# Designing a minibinder against human regulator of telomere elongation helicase 1

The target, from human regulator of telomere elongation helicase 1: SMGKQGQHAVSAYLADARRALGSAGCSQLLAALTAYKQDDDLDKVLAVLAALTTAKPEDFPLLHRFSMFVRPHHKQRFSQTCTDLTGRPYPGMEPPG

The starting binder: MDEELKERWERAKRRLRFFIRIAGRDISSSGESDDEKHRLRRLLRPLEKLDRRVDDGPDSEDALEKAIEIMAELVEFFMRIFARR

This is the structural model for those sequences.
């Protein structure tokens, strides 16, 4: 179950996404996340993330932090995709601080 | 300016190659009819042709900036196709 800390983390992510991507971009991301929870289709949500979070390198943290929504059986594919898209090593587990 | 433009170009190429790979995988694994799969693959061919040419790209900054803009528009177009499915 998702507690108050988990809801806070999700809200913070979406606030940061809205700030970085604008209302339209954030809406597209939220729609893709909602669909992923229903259809378990990682490729579709990755396509949206790639379009929205990899045009500028300052948005790469939004790509990486999306891992909080990725189901365990997709974590390895998600990590490899982030490396492919950014050209940078995947930072691993938790963001600092 | 020239270095920043080159970095933008490298990012654009990575994004294009990623979209081509994901779209190809999605088409192949979909439950769509053979006719629809062929239609979707035909939509992908201009992107694949572009990808084959990107390493031979223009030397001028003006042409490179236009190419980056075109690739950004293609990524947006591609995302719309995915969103409709």
């Amino acid at each position: 179950s998702m507690g108050k800390q988990g809801q806070h983390a999700v809200s913070a992510y979406l606030a940061d996404a809205r700030r970085a991507l604008g209302s339209a971009g954030c809406s597209q991301l939220l729609a893709a996340l909602t669909a992923y929870k229903q259809d378990d289709d990682l490729d579709k949500v990755l396509a949206v993330l790639a379009a929205l979070t990899t045009a500028k390198p300052e948005d790469f943290p939004l790509l990486h932090r999306f891992s909080m929504f990725v189901r365990p059986h997709h974590k390895q594919r998600f990590s490899q995709t982030c490396t492919d898209l950014t050209g940078r090593p995947y930072p691993g587990m938790e963001p600092p601080g | 300016m020239d270095e920043e433009l080159k970095e933008r170009w490298e990012r654009a190429k990575r994004r294009l190659r990623f979209f081509i790979r994901i779209a190809g995988r999605d088409i192949s694994s979909s439950g769509e009819s053979d006719d629809e799969k062929h239609r979707l693959r035909r939509l992908l061919r201009p992107l694949e042709k572009l990808d084959r040419r990107v390493d031979d790209g223009p030397d001028s900054e003006d042409a490179l900036e236009k190419a980056i803009e075109i690739m950004a528009e293609l990524v947006e177009f591609f995302m719309r196709i995915f969103a409709r499915r």

Every structure and outcome here was predicted by computation, and none was measured.

## Trial 1: phenylalanine 18 to tryptophan, phenylalanine 19 to leucine

Predicted binding fell sharply against the starting design, our first template. Both positions lay on the binder's first helix. Phe18 had covered the target's Leu46, Ala47, Ala50, Thr81 and Leu85, while Phe19 rested on Ala47, Ala50 and Ala51. The variant could not be placed with confidence. Enlarging one side chain while shrinking its neighbor may have spoiled the fit to this largely nonpolar patch, and we kept the template.

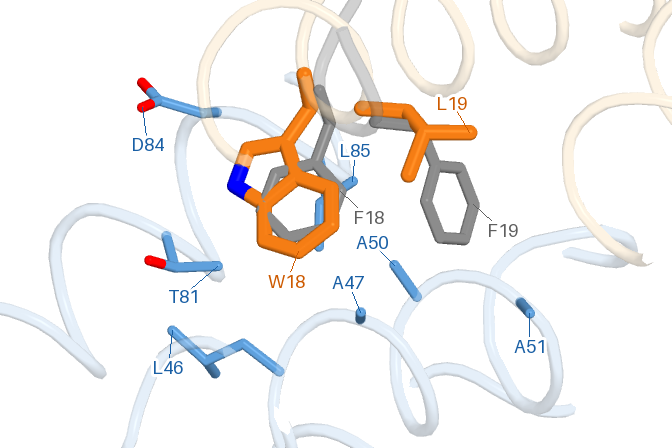
Phenylalanine 18 to tryptophan and phenylalanine 19 to leucine near target Leu46, Ala47, Ala50 and Ala51, with old side chains gray, new ones orange and target residues blue. These views use one predicted model apiece and draw its polar contacts as dashes; the text counts only contacts that most of the models share.

## Trial 2: arginine 14 to histidine, isoleucine 22 to lysine

Modelled binding deteriorated badly, so the template stayed. On the first helix, Arg14 had hydrogen-bonded to the backbone of target Leu85 and lain against Thr86 and Gly87, while Ile22 touched target Asp43. No reliable binding position emerged. Histidine may have been too short to reach that backbone, though the new charge at 22 could also have mattered.

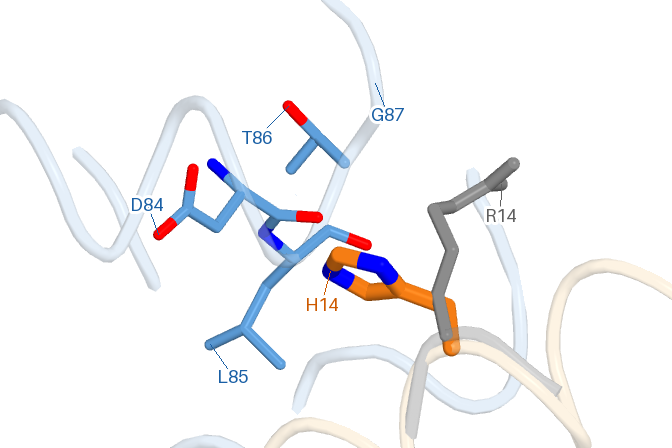
Arginine 14 to histidine, overlaid on the earlier pose beside target Asp84, Leu85, Thr86 and Gly87.

## Trial 3: phenylalanine 18 to leucine, phenylalanine 19 to leucine

This pair left a much weaker predicted binder, and we dropped it. The rings had spanned the target from Ala47 and Ala51 across to Leu85, and without them the docking was uncertain. Leucine is also hydrophobic, so evidently that property alone was not enough.

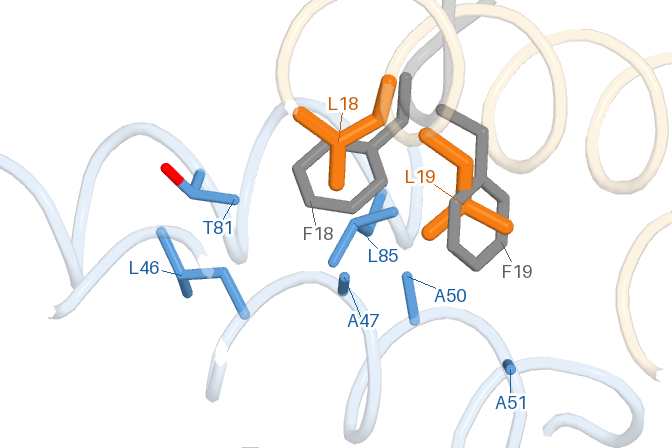
Phenylalanines 18 and 19 to leucine, near target Ala47, Ala50, Ala51 and Leu85.

## Trial 4: phenylalanine 18 to histidine, phenylalanine 19 to glutamine

The computed interface became far weaker, with no dependable pose, and the template stood. Both nonpolar rings had given way to polar groups. Alanine side chains offer no hydrogen-bonding partners, so glutamine may have suited target Ala47 and Ala51 poorly, but we could not separate the two effects.

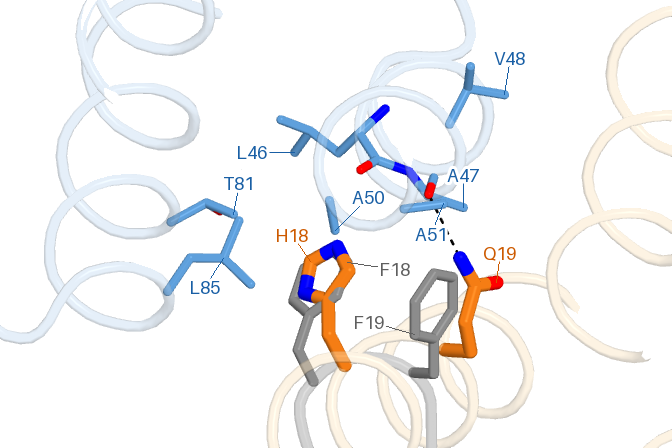
Phenylalanine 18 to histidine and phenylalanine 19 to glutamine, near target Leu46, Ala47, Ala50 and Ala51.

## Trial 5: tryptophan 9 to phenylalanine, glycine 31 to lysine

With these substitutions in place, predicted binding rose, and the variant became the template. Position 9 sat in the binder's first helix and position 31 in a loop. Neither made lasting contact with the target before or after, so the contacts did not explain the gain.

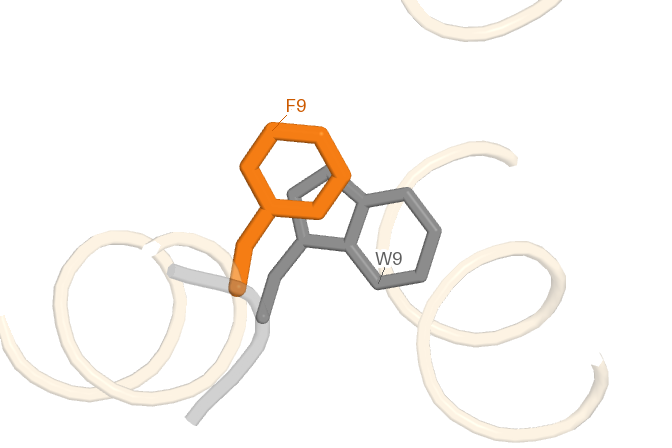
Tryptophan 9 to phenylalanine, with no target residue close enough to draw.

## Trial 6: glutamate 7 to alanine, histidine 38 to lysine, leucine 43 to isoleucine

This variant was likely a worse binder than the template, which we retained. Position 7 belonged to the binder's first helix, and 38 and 43 to its second. None engaged the target consistently in either design, leaving the loss unexplained.

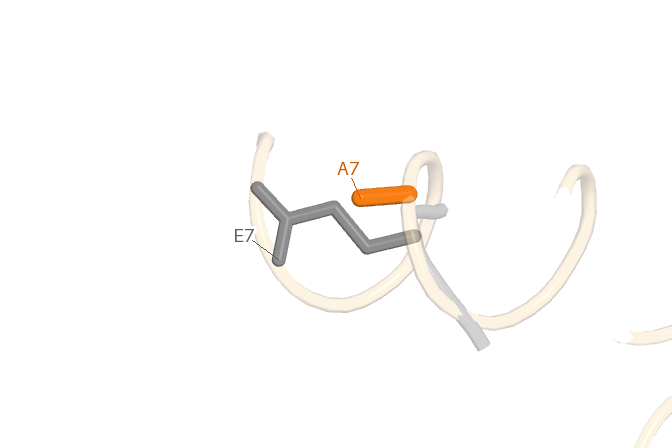
Glutamate 7 to alanine, with no target residue within drawing range.

## Trial 7: serine 33 to asparagine, methionine 79 to isoleucine, phenylalanine 82 to leucine

Predicted binding improved, and we carried all three forward. On the binder's third helix, Met79 had touched target Ala47 and Ala51, whereas Ile79 kept only Ala51. Phe82 had lain against target Asp43, Lys44 and Ala47, whereas Leu82 just grazed Ala47. Loop position 33 stayed clear, and the binder's Arg11 lost its packing against target Ala55. So the contacts thinned, and offered no clear reason for the improvement.

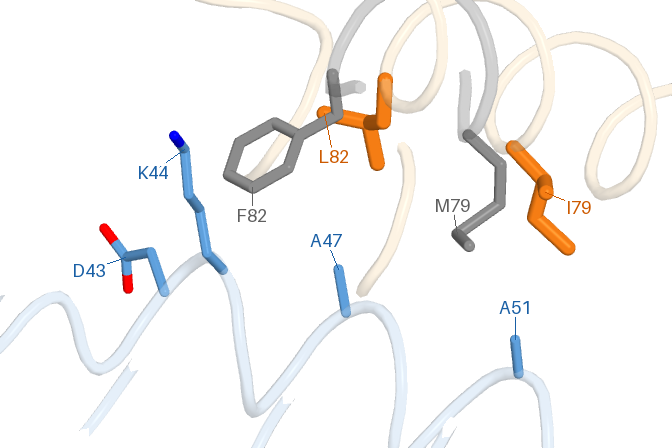
Methionine 79 to isoleucine and phenylalanine 82 to leucine, beside target Asp43, Lys44, Ala47 and Ala51.

## Trial 8: glutamate 7 to tyrosine, phenylalanine 18 to leucine

Modelled binding deteriorated steeply, no trustworthy pose formed, and the template remained. The binder's Glu7 had only brushed target Arg88, while Phe18 still covered the patch around Leu46 and Leu85. That made leucine the likelier culprit, although it was never tested alone.

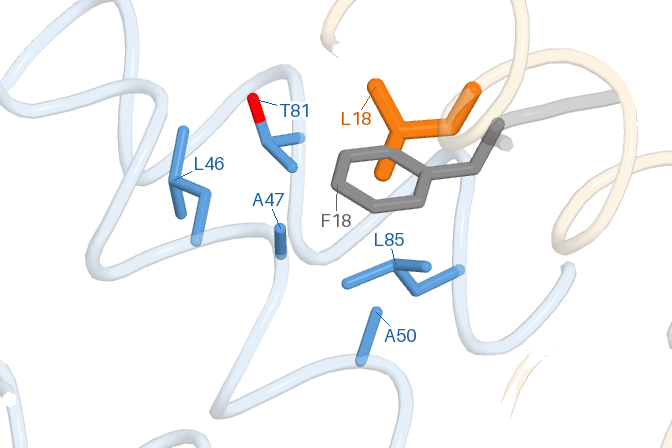
Phenylalanine 18 to leucine, facing target Leu46, Ala47, Ala50, Thr81 and Leu85.

## Trial 9: lysine 6 to leucine, aspartate 26 to alanine, alanine 83 to methionine

These substitutions left a stronger predicted binder, our new template. Ala83, on the third helix, had made no regular contact, but the longer methionine reached target Ala31. Positions 6 and 26, on the first helix, stayed out of contact, while the binder's Arg25 gained packing against target Asp43. The added nonpolar contact may have helped, as may removing an acid that had started out near target Asp41. Neither idea was tested separately.

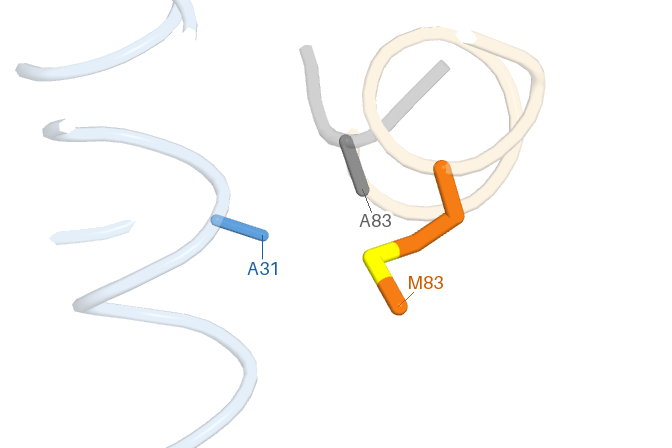
Alanine 83 to methionine beside target Ala31, with the old binder overlaid on the new pose.

## Trial 10: phenylalanine 18 to glutamine

The computed interface became stronger, and we adopted this single substitution. Gln18 gave up the ring's contacts with target Leu46, Ala47, Ala50 and Thr81, kept Leu85 and added Asp84.

Now look at its neighbors. The binder's Arg14 traded hydrogen bonds to the backbones of target Leu85 and Thr86 for one to the backbone of Asp84. Ile22 gained contact with target Ala47, and Ala26 with Asp43, while Arg15 lost its hydrogen bond to the backbone of Ala50. Perhaps a slim, flexible side chain with a polar tip suited the edge of the patch and let the helix settle differently, as the other replacements may not have.

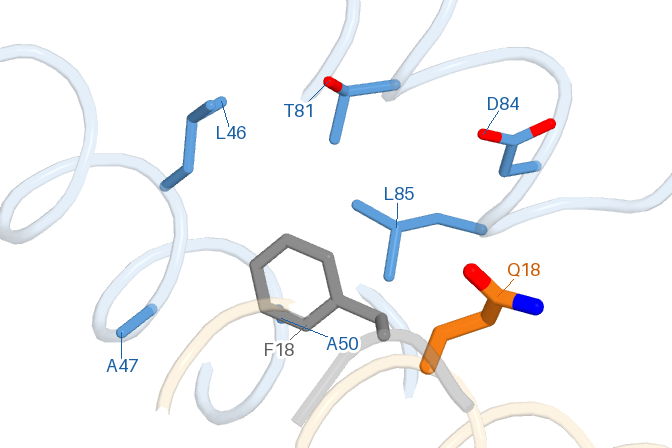
Phenylalanine 18 to glutamine, among target Leu46, Ala47, Ala50, Thr81, Asp84 and Leu85.

## Trial 11: isoleucine 22 to methionine, alanine 23 to glycine, isoleucine 79 to histidine

Predicted binding fell heavily, the placement became unreliable, and we kept the template. By now Ile22 nestled against target Leu46, Ala47 and Leu85, Ala23 skimmed Ala47, and Ile79 met Gln28, Ala31 and Val48. Reshaping 22, putting a helix-weakening glycine at 23 or making 79 polar could each have disturbed this packing.

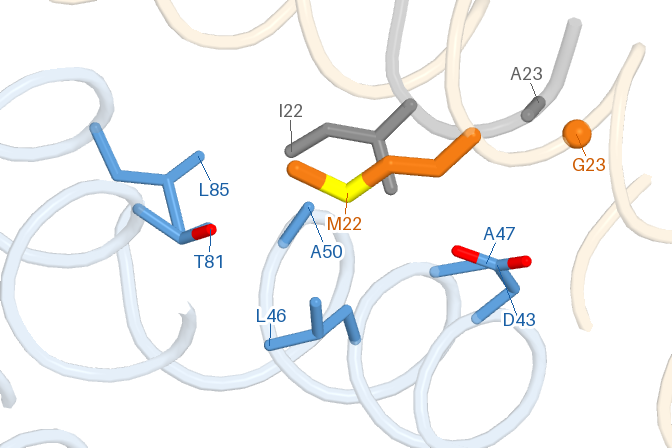
Isoleucine 22 to methionine and alanine 23 to glycine, near target Asp43, Leu46, Ala47 and Leu85.

## Trial 12: arginine 14 to proline

This variant was likely a far worse binder than the template, and was discarded. Arg14 had hydrogen-bonded to the backbone of target Asp84 and rested against Gly87. With proline, no credible complex appeared. Proline cannot donate that bond and also disrupts helices, so the damage may have been twofold.

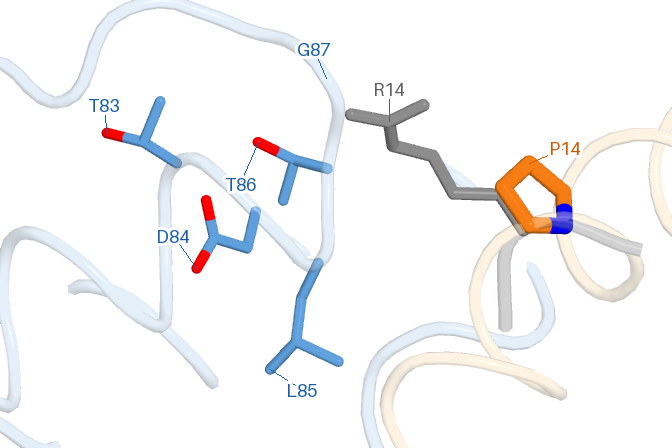
Arginine 14 to proline, overlaid on the earlier pose near target Asp84, Leu85 and Gly87.

## Trial 13: arginine 11 to aspartate, isoleucine 22 to methionine, leucine 82 to glutamate

Predicted binding was greatly reduced, so the template held. In it, Arg11 on the first helix hydrogen-bonded to the backbone of target Ala55 and touched Pro57, Ile22 sat on the Leu46 patch, and Leu82 met Lys44.

The variant bound in another pose. Asp11 hydrogen-bonded to target Gln28. Met22 lay against Thr34, Ala35 and Gln38, with a backbone hydrogen bond to Gln38, and Glu82 formed salt bridges with target Lys37 and Arg71. Those new interactions apparently could not replace the original fit.

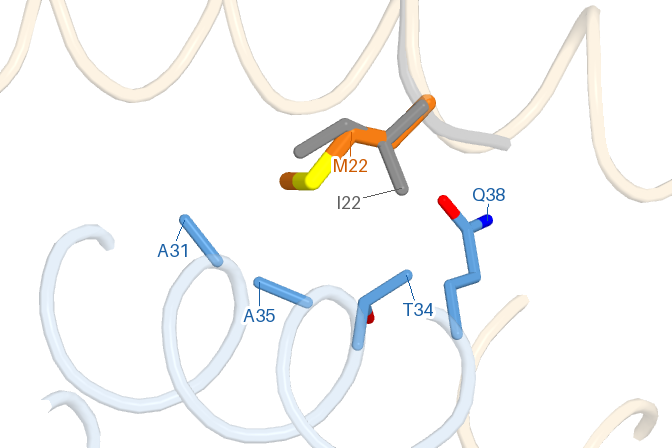
Isoleucine 22 to methionine near target Thr34, Ala35 and Gln38, with the old binder overlaid on the new pose.

## Trial 14: arginine 14 to phenylalanine, alanine 26 to serine, leucine 82 to methionine

Modelled binding deteriorated severely, with no convincing pose, and the template was unchanged. Ala26 had touched target Asp43 and Lys44, and Leu82 had also met Lys44. Phenylalanine could not supply Arg14's hydrogen bond to the Asp84 backbone. That was a plausible cause, since histidine and proline at 14 had accompanied large losses too.

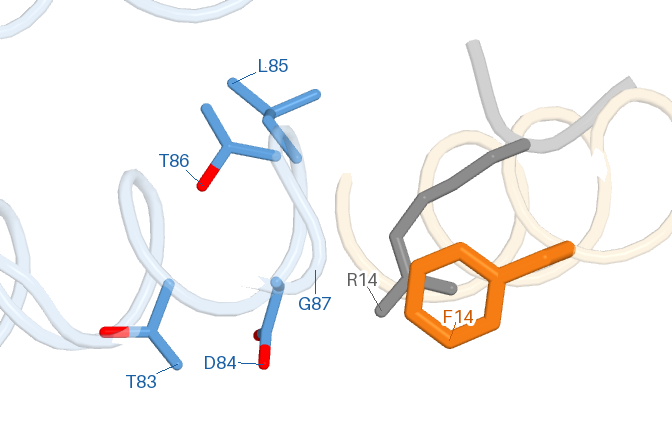
Arginine 14 to phenylalanine, beside target Asp84, Leu85, Thr86 and Gly87.

## Trial 15: glutamate 10 to alanine, glutamine 18 to phenylalanine, arginine 84 to serine

These substitutions left a much weaker predicted binder, which we set aside. Binder positions 10 and 84 stayed off the target. Phe18 recovered its broad patch, but the pose shifted. Arg14's hydrogen bond moved from the backbone of target Asp84 to that of Leu85, and Ile22 lost Leu46 and Ala47. Arg11 gained contact with target Phe60 and Arg15 a hydrogen bond to Thr54, apparently without compensating. As trial 10 suggested, the ring may have kept Ile22 from seating well.

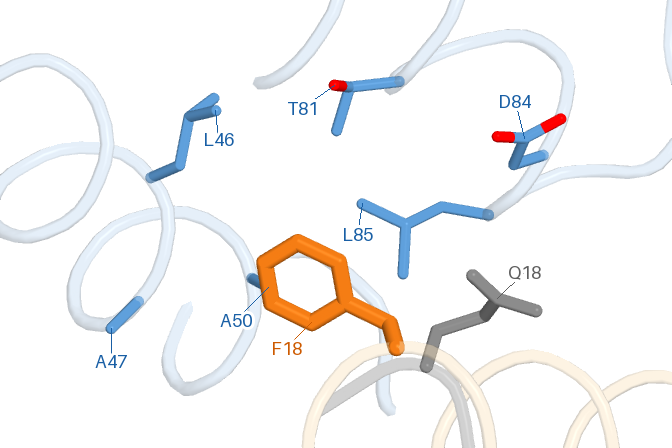
Glutamine 18 to phenylalanine, among target Leu46, Ala47, Ala50, Asp84 and Leu85.

## Trial 16: glutamate 32 to tyrosine, lysine 66 to aspartate

The computed interface became far weaker, and we stayed with the template. Neither Glu32, in a binder loop, nor Lys66, on the third helix, had held any persistent contact with the target. Yet the variant had no well-defined pose, a result the contacts could not account for.

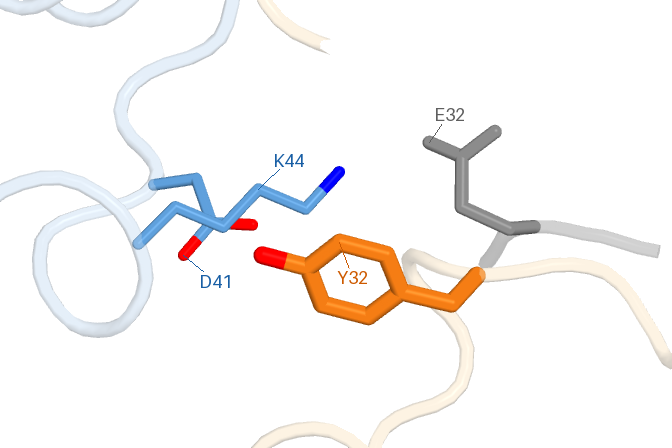
Glutamate 32 to tyrosine, overlaid on the earlier pose near target Asp41 and Lys44.

## Trial 17: phenylalanine 19 to tryptophan, phenylalanine 78 to proline, leucine 82 to lysine

Predicted binding fell a long way, the docking was again doubtful, and the template survived. Phe19 had covered target Ala47 and Ala51, Phe78 had touched Ala47, and Leu82 had met Lys44. Tryptophan may have fitted poorly, proline may have kinked the third helix, and lysine may have been repelled by Lys44.

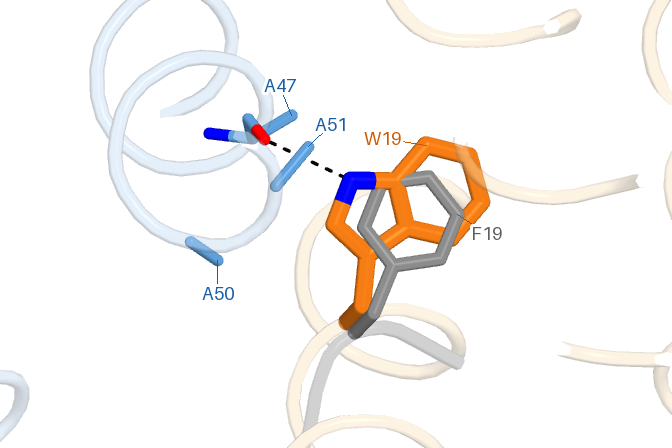
Phenylalanine 19 to tryptophan, facing target Ala47, Ala50 and Ala51.

## Trial 18: phenylalanine 77 to alanine, arginine 85 to asparagine

This variant was likely a better binder than the template, and replaced it. Position 77, on the third helix, faced no target residue consistently in either design. The binder's terminal Arg85 had glanced off target Gln38, while Asn85 made no lasting contact. Arg25 even lost a salt bridge with target Asp43, so the contacts left this gain unexplained.

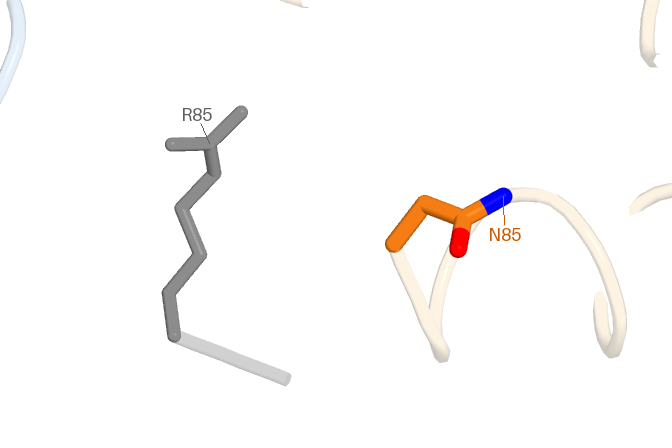
Arginine 85 to asparagine, with the old binder overlaid on the new pose and no target residue close enough to draw.

## What this target wants from a binder

The best design came from trial 18 and carried the substitutions of trials 5, 7, 9, 10 and 18. Its interface was confidently modelled, and its predicted binding was far better than at the start.

The final binder: MDEELLERFERAKRRLRQFIRIAGRAISSSKENDDEKHRLRRLLRPLEKLDRRVDDGPDSEDALEKAIEIMAELVEAFIRILMRN

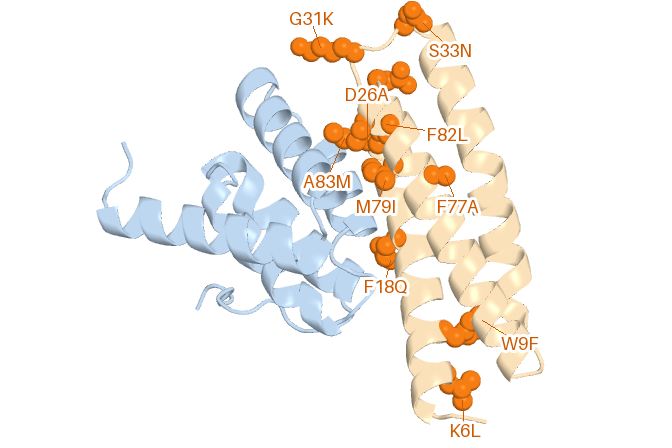
The final complex, with the target pale blue, the binder pale orange and side chains differing from the start as orange spheres.

The predictions favored nonpolar side chains over the target's alanine-rich helix. The binder's Phe19 covered Ala47 and Ala51, and Ile22 met Leu46, Ala47 and Leu85. From the third helix, Val75 touched Ala51, Ile79 lay against Ala47, Val48 and Ala51, and Met83 reached Ala31, Ala32, Lys44 and Val48.

Around that center, they favored long polar side chains. The binder's Arg11, Arg14 and Arg15 hydrogen-bonded to the backbones of target Ala55, Asp84 and Ala51, respectively, and Arg21 formed a salt bridge with Asp84. Position 18 did best as glutamine, beside Asp84 and Leu85, the only gain traced to a single substitution. Near target Asp43, small residues fitted, with Ala26 touching it and Ser29 hydrogen-bonding to it. Arg25 also touched Asp43, though it remained close to the like charge of target Arg77.

The predictions disfavored replacing Arg14, Phe19 or Ile22, returning a ring to position 18, and putting proline in the contacting helices or a charge at 82. Most of that evidence came from combined substitutions, so individual blame remained uncertain. Positions away from the interface also moved predicted binding in both directions, so they could not be assumed neutral.